# Editing a minibinder against methylcobalamin:coenzyme M methyltransferase

The binder covered a surface of bacterial methylcobalamin:coenzyme M methyltransferase comprising an exposed strand, the loop following it, a neighboring helix and residues near both ends of the chain.

Target sequence: MILQCDPLASGTILRNSQYQEFVLPYAKKVNQAIHNAGGMVCYHICGDTTKTIDDMADAGSDMISVDNVVDLEHVKNTAGQKMPILGNVAPVDYFIQGTKEEMDAAVKRCLQKAWDSPNGYILASGCDLSGQVKLENIEAFMNAARKYGKWPLDPKNFE

Starting binder, 71 residues: GRRVRFRRLDGDVPPVVVDEDDEIVGVLLPEFDGQQRMVEVEETPDAVFFAYLRKRNGRPFFRIIVRFRNQ

Predicted starting complex, target first:
Amino acid sequence: MILQCDPLASGTILRNSQYQEFVLPYAKKVNQAIHNAGGMVCYHICGDTTKTIDDMADAGSDMISVDNVVDLEHVKNTAGQKMPILGNVAPVDYFIQGTKEEMDAAVKRCLQKAWDSPNGYILASGCDLSGQVKLENIEAFMNAARKYGKWPLDPKNFE
Amino acid sequence: GRRVRFRRLDGDVPPVVVDEDDEIVGVLLPEFDGQQRMVEVEETPDAVFFAYLRKRNGRPFFRIIVRFRNQ
């Protein structure tokens, strides 16, 4: 699997027409090249992709990854109708600055919103993690995922 | 399943993956410039946990990914 982080659209809020004209054709070419090499694509744009998520879903990726500012329930109801969705615990708020209790709640909220995604849900950090993350918060993330993520997923476990 | 965990070696680099005996079984090495790598951290009956490694402008980054078991 190759994570394609779009450098042109990341960190910038684009109008839908700007994304469609300037970004989407490039993303399609990159994704096709990865497929031609036998790879799978997880497509990710940093920042608020709420308004562009439908166009991102047409870029030819195998799954979509979203940053923490995007509502996972919205992603489930849009791109998630076509492909697996991935995300989106905030790197700074929870992995760097959070407490164990805040991380636990953040993982729980992700599952509450996306557990029943029709093409699958992959729990993850919302963006790249650096060396500034706290080991105890990595452990808290994994502990929450083990606690709430018993397979098959049951919403009673994360009420 | 065999448990692994993250361990910090240096403050400015991502943690390494260690086993139950504190032996390094996964290393986030910067020698993979421009390449991406997925490393399995842990497997349980319910999920597989991955660290997805990548490098940006010479600096290492990672994401933690949990893929729930698919029947």

All structures and binding changes here were computed, not observed in experiments. Each step was made on the running best and compared with it, and its swaps were discarded unless noted. Swaps were always in the binder; three-letter names denote target residues unless marked as the binder's.

## Step 1

Two swaps changed strand 5: tyrosine 52 to histidine and arginine 54 to threonine. The tyrosine had packed against Met1 and Leu3 and hydrogen-bonded to their backbones; the arginine had formed a salt bridge with Asp128.

Predicted affinity increased, and this became the running best. Histidine kept only the Leu3 packing, and threonine merely grazed Asp128. These losses did not explain the gain, and neither swap could be credited alone.

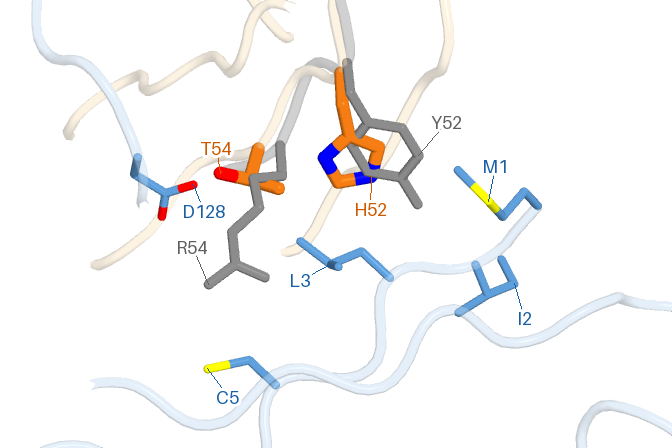
Tyrosine 52 to histidine and arginine 54 to threonine near Met1, Leu3 and Asp128, with old side chains gray, new ones orange and target residues blue. Here and below, any dashes link polar atoms that lie close in one sampled model; only those that persist from model to model count as bonds in the text.

## Step 2

Glutamate 20 to aspartate, in a loop without steady target contact, accompanied histidine 52 to phenylalanine, which rested on Leu3.

Predicted affinity was essentially unchanged. Aspartate stayed clear, while phenylalanine still met Leu3, suggesting that either ring could serve.

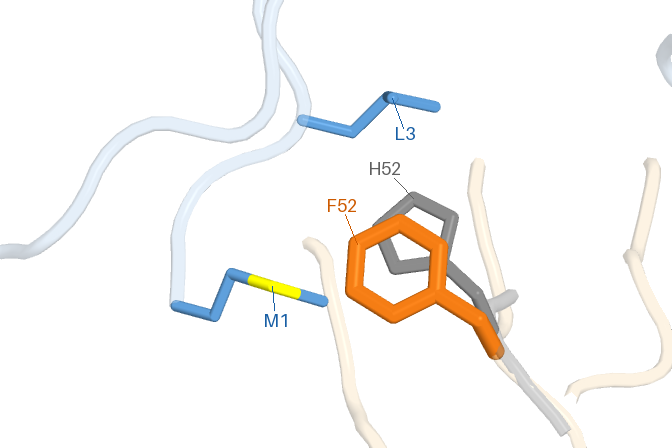
Histidine 52 to phenylalanine beside Met1 and Leu3.

## Step 3

The swap was glutamine 36 to leucine. This loop glutamine had lain against Ile2 and Leu3 and hydrogen-bonded to the Leu3 backbone.

It was predicted to impair binding. Leucine made no lasting contact, probably because it lacked the amide that had tethered the loop.

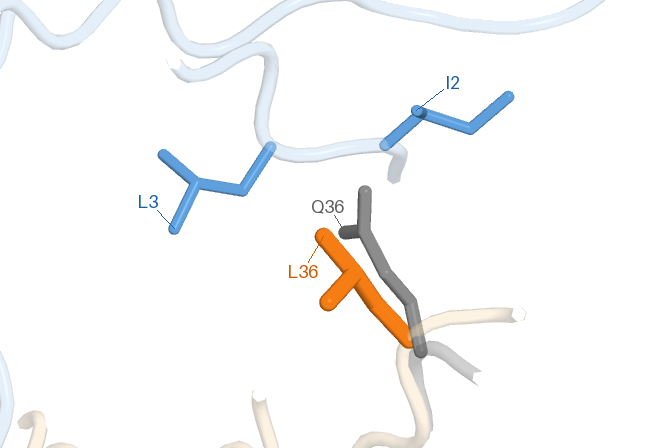
Glutamine 36 to leucine near Ile2 and Leu3.

## Step 4

Glutamate 42 to leucine and phenylalanine 49 to glutamine changed strands 4 and 5. Both originals had touched Met142 on the helix. The glutamate had also paired with Arg146, and the ring had covered Ala145 and Arg146.

Predicted affinity decreased sharply, and the binder could not be placed reliably. Losing a complementary charge and a hydrophobic cover together may have released the helix.

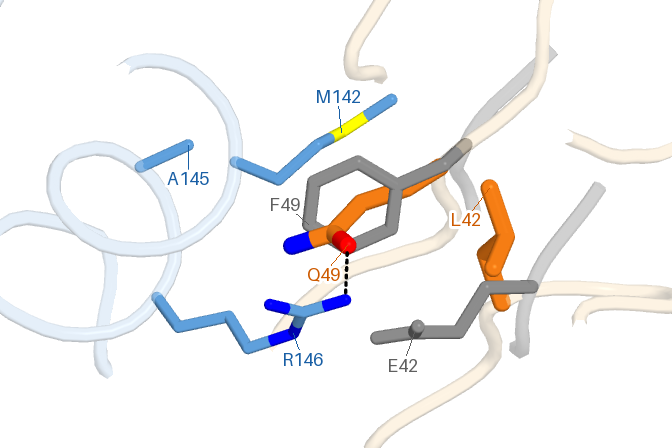
Glutamate 42 to leucine and phenylalanine 49 to glutamine by Met142, Ala145 and Arg146.

## Step 5

Arginine 8 to lysine joined phenylalanine 49 to leucine, on the helix. The loop arginine had touched Leu135 and hydrogen-bonded to the Gly131 and Val133 backbones.

The pair was predicted to impair binding greatly. Lysine retained only the Gly131 bond, and leucine reached only Met142. Either the narrower charged tip or the smaller hydrophobic surface could have been responsible.

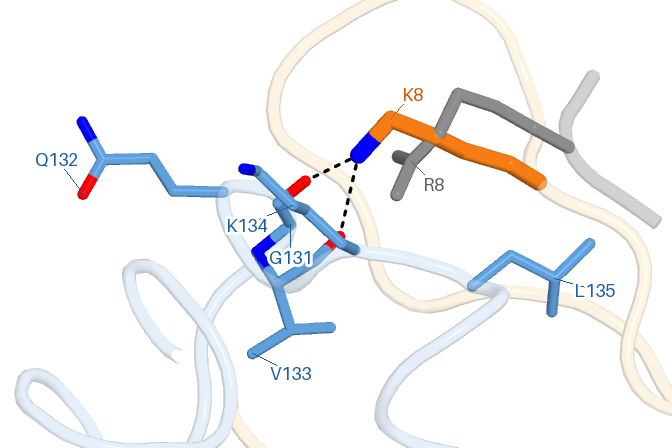
Arginine 8 to lysine near Gly131, Val133 and Leu135.

## Step 6

Leucine 28 to isoleucine, in a loop off the interface, came with isoleucine 65 to leucine, which sat against Leu86 from strand 6.

Predicted affinity hardly moved. The new leucine also reached Ile122, but binder Phe6 lost Met142, perhaps an even trade.

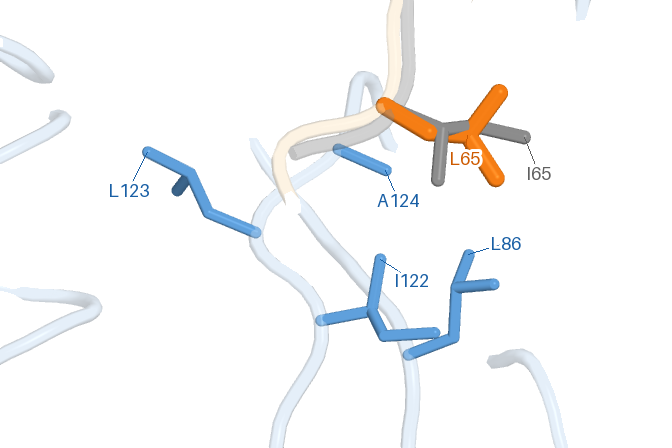
Isoleucine 65 to leucine beside Leu86 and Ile122.

## Step 7

The swaps were glycine 11 to alanine and proline 15 to glutamate. The loop glycine had brushed Gly131; the strand 2 proline had leaned on Leu135.

Predicted affinity held level. Neither replacement held the target, and binder Arg8 lost both backbone bonds, while binder Ile24 gained Lys134 and Leu135. This edge seemed adaptable, hinting that position 49 had mattered more in step 5.

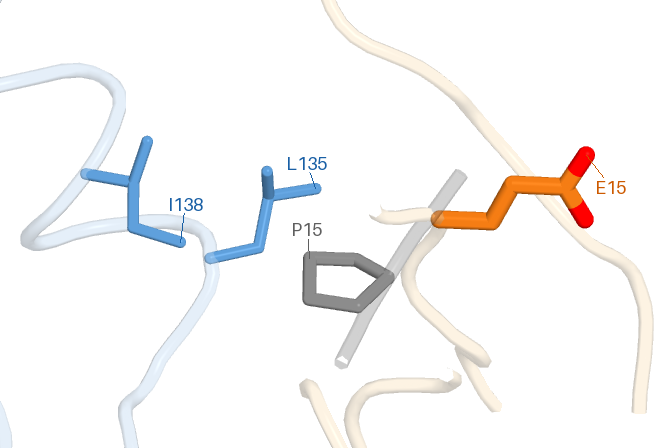
Proline 15 to glutamate near Leu135 and Ile138.

## Step 8

Arginine 56 to alanine was combined with phenylalanine 68 to leucine. The strand 5 arginine had paired with Asp128. The strand 6 ring had filled a pocket of Leu111, Tyr121, Leu123, Gly149, Trp151 and Leu153.

Predicted affinity decreased. Alanine lost the salt bridge, and leucine touched only Gly149. An underfilled pocket, the missing charge or both were plausible causes.

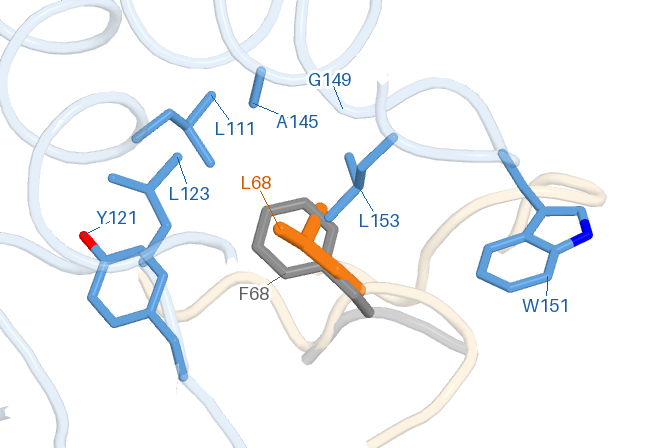
Phenylalanine 68 to leucine among Leu111, Tyr121, Leu123 and Trp151.

## Step 9

Two loops changed, through aspartate 46 to glutamate and arginine 69 to leucine. Both originals had contacted Trp151; the aspartate had also bonded to its backbone and touched Lys150.

A steep decrease in predicted affinity followed, leaving no trustworthy placement. Glutamate's extra methylene may have displaced the hydrogen bond, though the swaps were not separated.

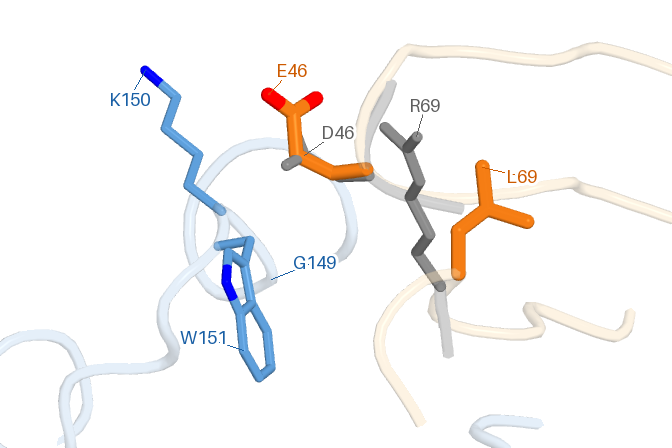
Aspartate 46 to glutamate and arginine 69 to leucine near Lys150 and Trp151.

## Step 10

Aspartate 10 to asparagine, in a loop, accompanied glycine 26 to glutamate, in strand 3. Neither original had steadily touched the target.

Together they were predicted to improve binding, and both entered the running best. The replacements also stayed clear, and binder Phe49, Phe62 and Ile64 shed some packing, so contacts offered no explanation.

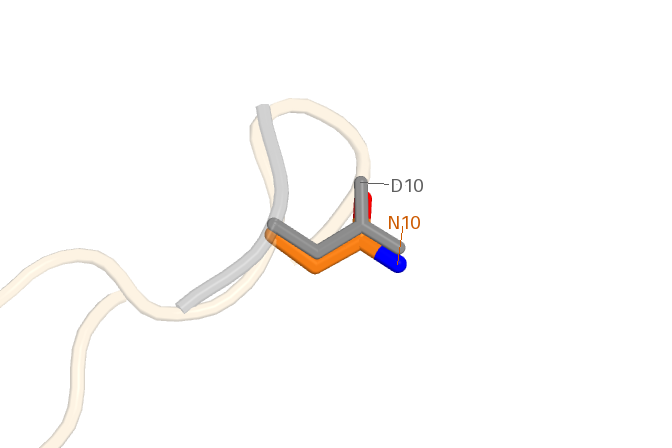
Aspartate 10 to asparagine, with no target residue close enough to draw.

## Step 11

Leucine 29 to asparagine changed a loop residue with no regular target contact.

Predicted affinity increased, and the swap joined the running best. Asparagine remained off the interface, but binder Val13 gained Val133 and Ile138, binder Glu42 packed against Met142, and binder Arg3 left the like-charged Arg146. An indirect adjustment of the fit seemed likely.

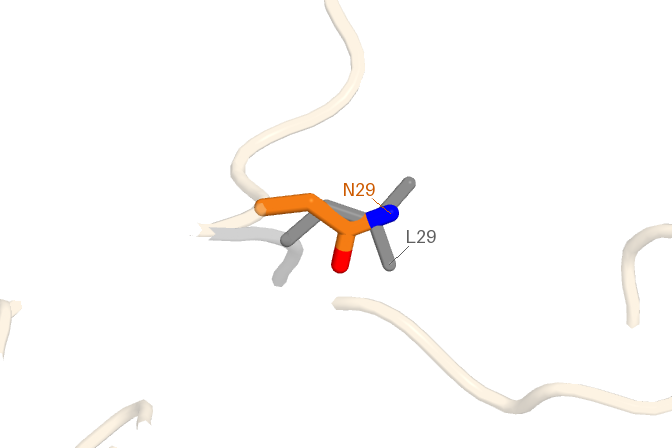
Leucine 29 to asparagine, with no target residue within drawing range.

## Step 12

Phenylalanine 62 to asparagine came with glutamine 71 to arginine. The strand 6 phenylalanine had shared a backbone hydrogen bond with Leu129 and nestled against Leu129, Val133 and Ile138. The terminal glutamine had touched Trp151.

Predicted affinity decreased greatly. Asparagine kept the backbone bond but none of the packing, and arginine only skimmed Trp151. A small polar group probably suited that hydrophobic patch poorly, although either swap could have contributed.

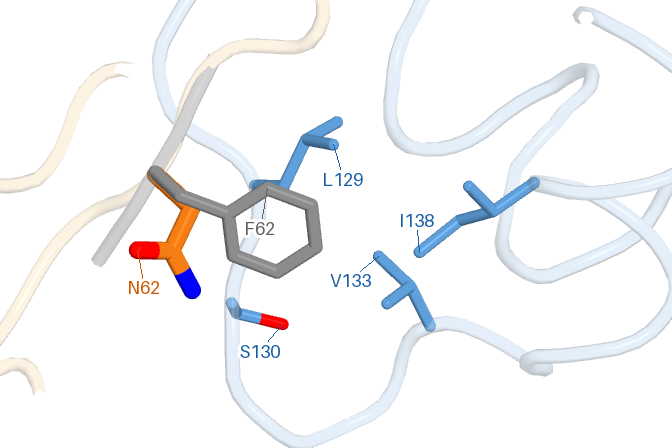
Phenylalanine 62 to asparagine beside Leu129, Val133 and Ile138.

## Step 13

Glutamate 20 to aspartate, away from the target, was paired with isoleucine 65 to leucine, against Leu86.

No appreciable change in binding was predicted. Leucine again added Ile122, while binder Val13 traded Ile138 for Leu135, apparently with little net effect.

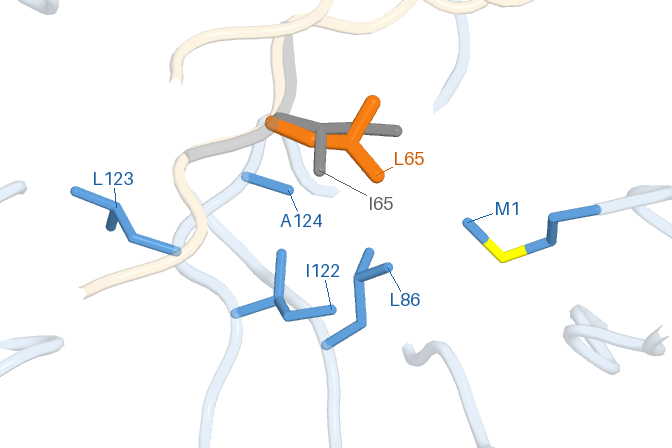
Isoleucine 65 to leucine near Leu86, Ile122 and Ala124.

## Step 14

The swaps were glutamate 42 to tyrosine and phenylalanine 68 to asparagine. The glutamate had engaged Met142 and Arg146, and the ring had occupied the pocket beside Trp151.

They were predicted to impair binding severely, and no dependable complex emerged. Tyrosine could not supply the negative charge, and asparagine was presumably too small and polar for the pocket; their shares remained unknown.

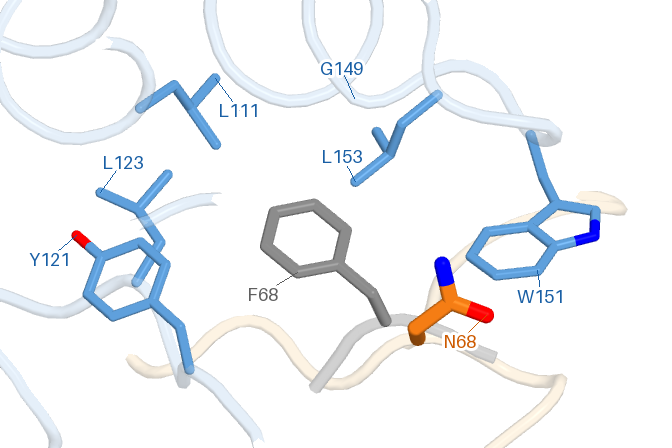
Phenylalanine 68 to asparagine among Leu111, Tyr121, Leu123 and Trp151.

## Step 15

Valine 17 to leucine altered a strand 2 residue without steady target contact.

Predicted affinity decreased. Leucine stayed off the target too, but binder Val13 lost Val133 and Ile138 as binder Arg8 and Pro15 met Leu135. The longer side chain may have shifted this edge.

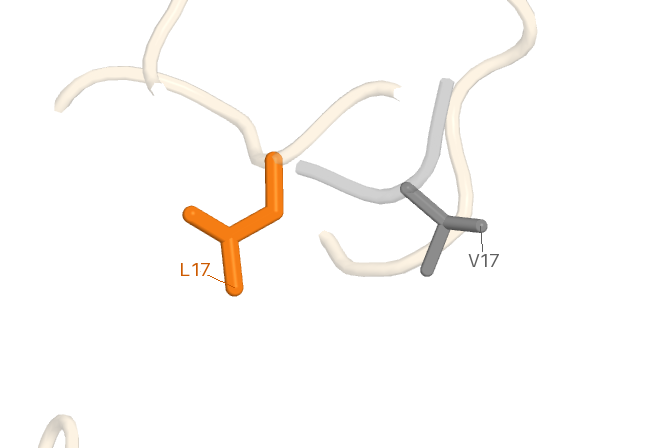
Valine 17 to leucine, with the old binder overlaid on the new pose and no target residue near enough to draw.

## Step 16

Isoleucine 65 to leucine, at the Leu86 contact, was tried alone.

Predicted affinity stayed about the same. The contact changes matched step 13, suggesting that this site accepted either isomer.

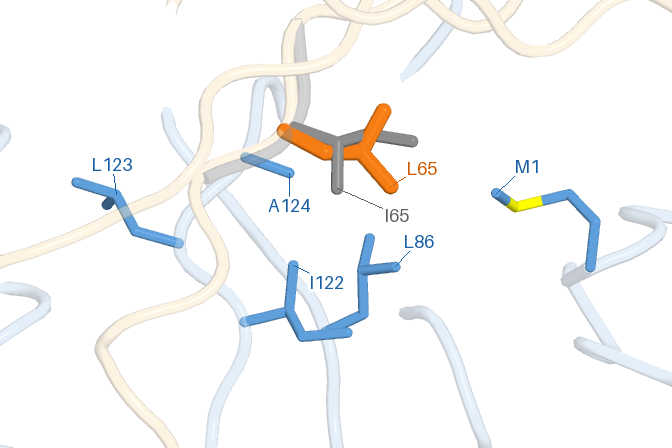
Isoleucine 65 to leucine with Leu86, Ile122 and Leu123.

## Step 17

Valine 41 to isoleucine joined arginine 69 to isoleucine. The strand 4 valine had grazed Met142, and the arginine had rested on Trp151.

The predicted effect on binding was negligible. Position 41 still only grazed Met142, while position 69 hydrogen-bonded to Trp151 through its backbone. The arginine thus seemed dispensable, pointing toward position 46 in step 9.

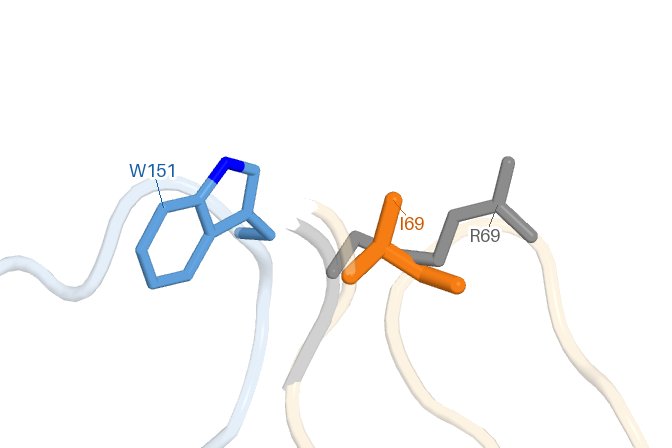
Arginine 69 to isoleucine beside Trp151.

## Step 18

Valine 13 to alanine accompanied arginine 56 to threonine. The loop valine had packed against Gly131, Val133 and Ile138; the arginine had paired with Asp128.

The decrease in predicted affinity was large. Alanine barely reached Gly131, threonine lost the salt bridge, and binder Arg3 returned toward Arg146. Lost packing and less favorable charge pairing may both have contributed.

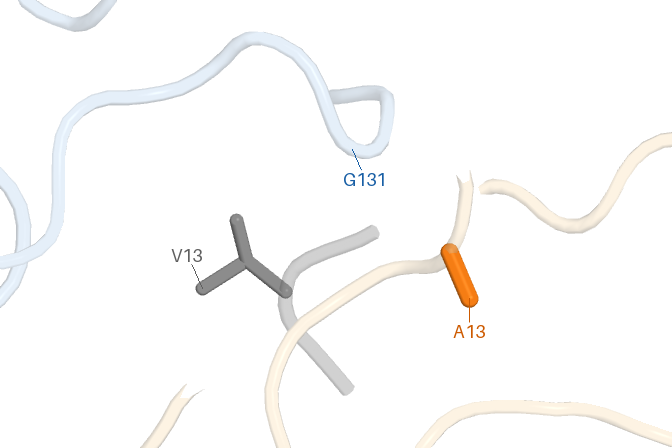
Valine 13 to alanine near Gly131, with the old binder overlaid on the new pose.

## Step 19

Glutamate 20 to aspartate, in its loop off the interface, was tried alone.

Predicted affinity decreased steeply. Aspartate made no steady contact, but the rearrangement of step 11 was reversed. Because this swap had been tolerated in steps 2 and 13, the result seemed to depend on context and had no local explanation.

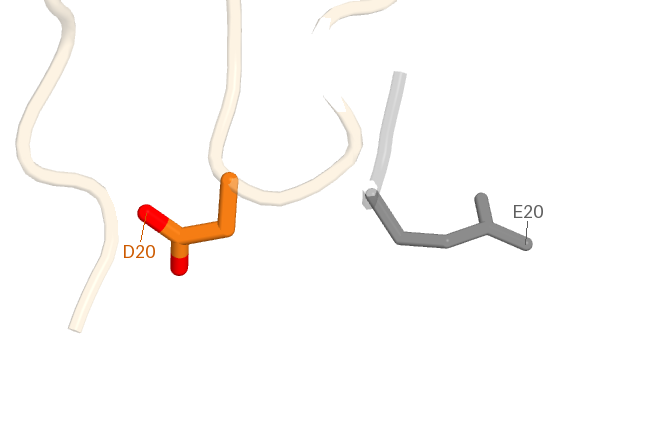
Glutamate 20 to aspartate, with the old binder overlaid on the new pose and no target residue near enough to draw.

## The overall best

The step 11 design finished best, with a confidently modelled interface and far higher predicted affinity than the start. It carried aspartate 10 to asparagine, glycine 26 to glutamate, leucine 29 to asparagine, tyrosine 52 to histidine and arginine 54 to threonine.

Final sequence: GRRVRFRRLNGDVPPVVVDEDDEIVEVLNPEFDGQQRMVEVEETPDAVFFAHLTKRNGRPFFRIIVRFRNQ

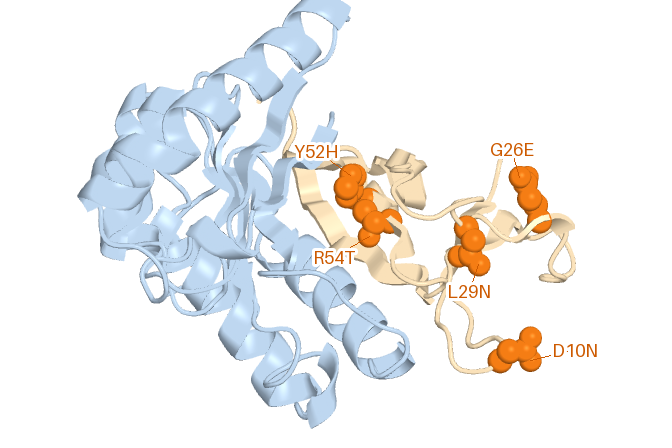
The final complex, with the target pale blue, the binder pale orange and changed side chains as orange spheres.

## What this target wants

The predictions favored a binder strand paired by backbone bonds with Leu123, Ser125 and Leu129, with binder Ile64 and Val66 against Phe141. Mostly on evidence from paired swaps, they favored aromatic rings at binder position 49 over the helix, 62 against Val133 and Ile138, and 68 in the Trp151 pocket, supported by valine at 13.

The preferred polar partners were binder Glu42 for Arg146, binder Arg56 for Asp128, and binder Gln36 and Asp46 for the Leu3 and Trp151 backbones. Binder positions 52, 65 and 69 allowed some variation, and asparagine was favored over leucine at 29.

The predictions argued against shrinking the aromatic anchors or making them polar, removing those polar partners, and bringing positive charge near Arg146. Even conservative swaps off the interface, as at binder positions 17 and 20, could lower predicted affinity.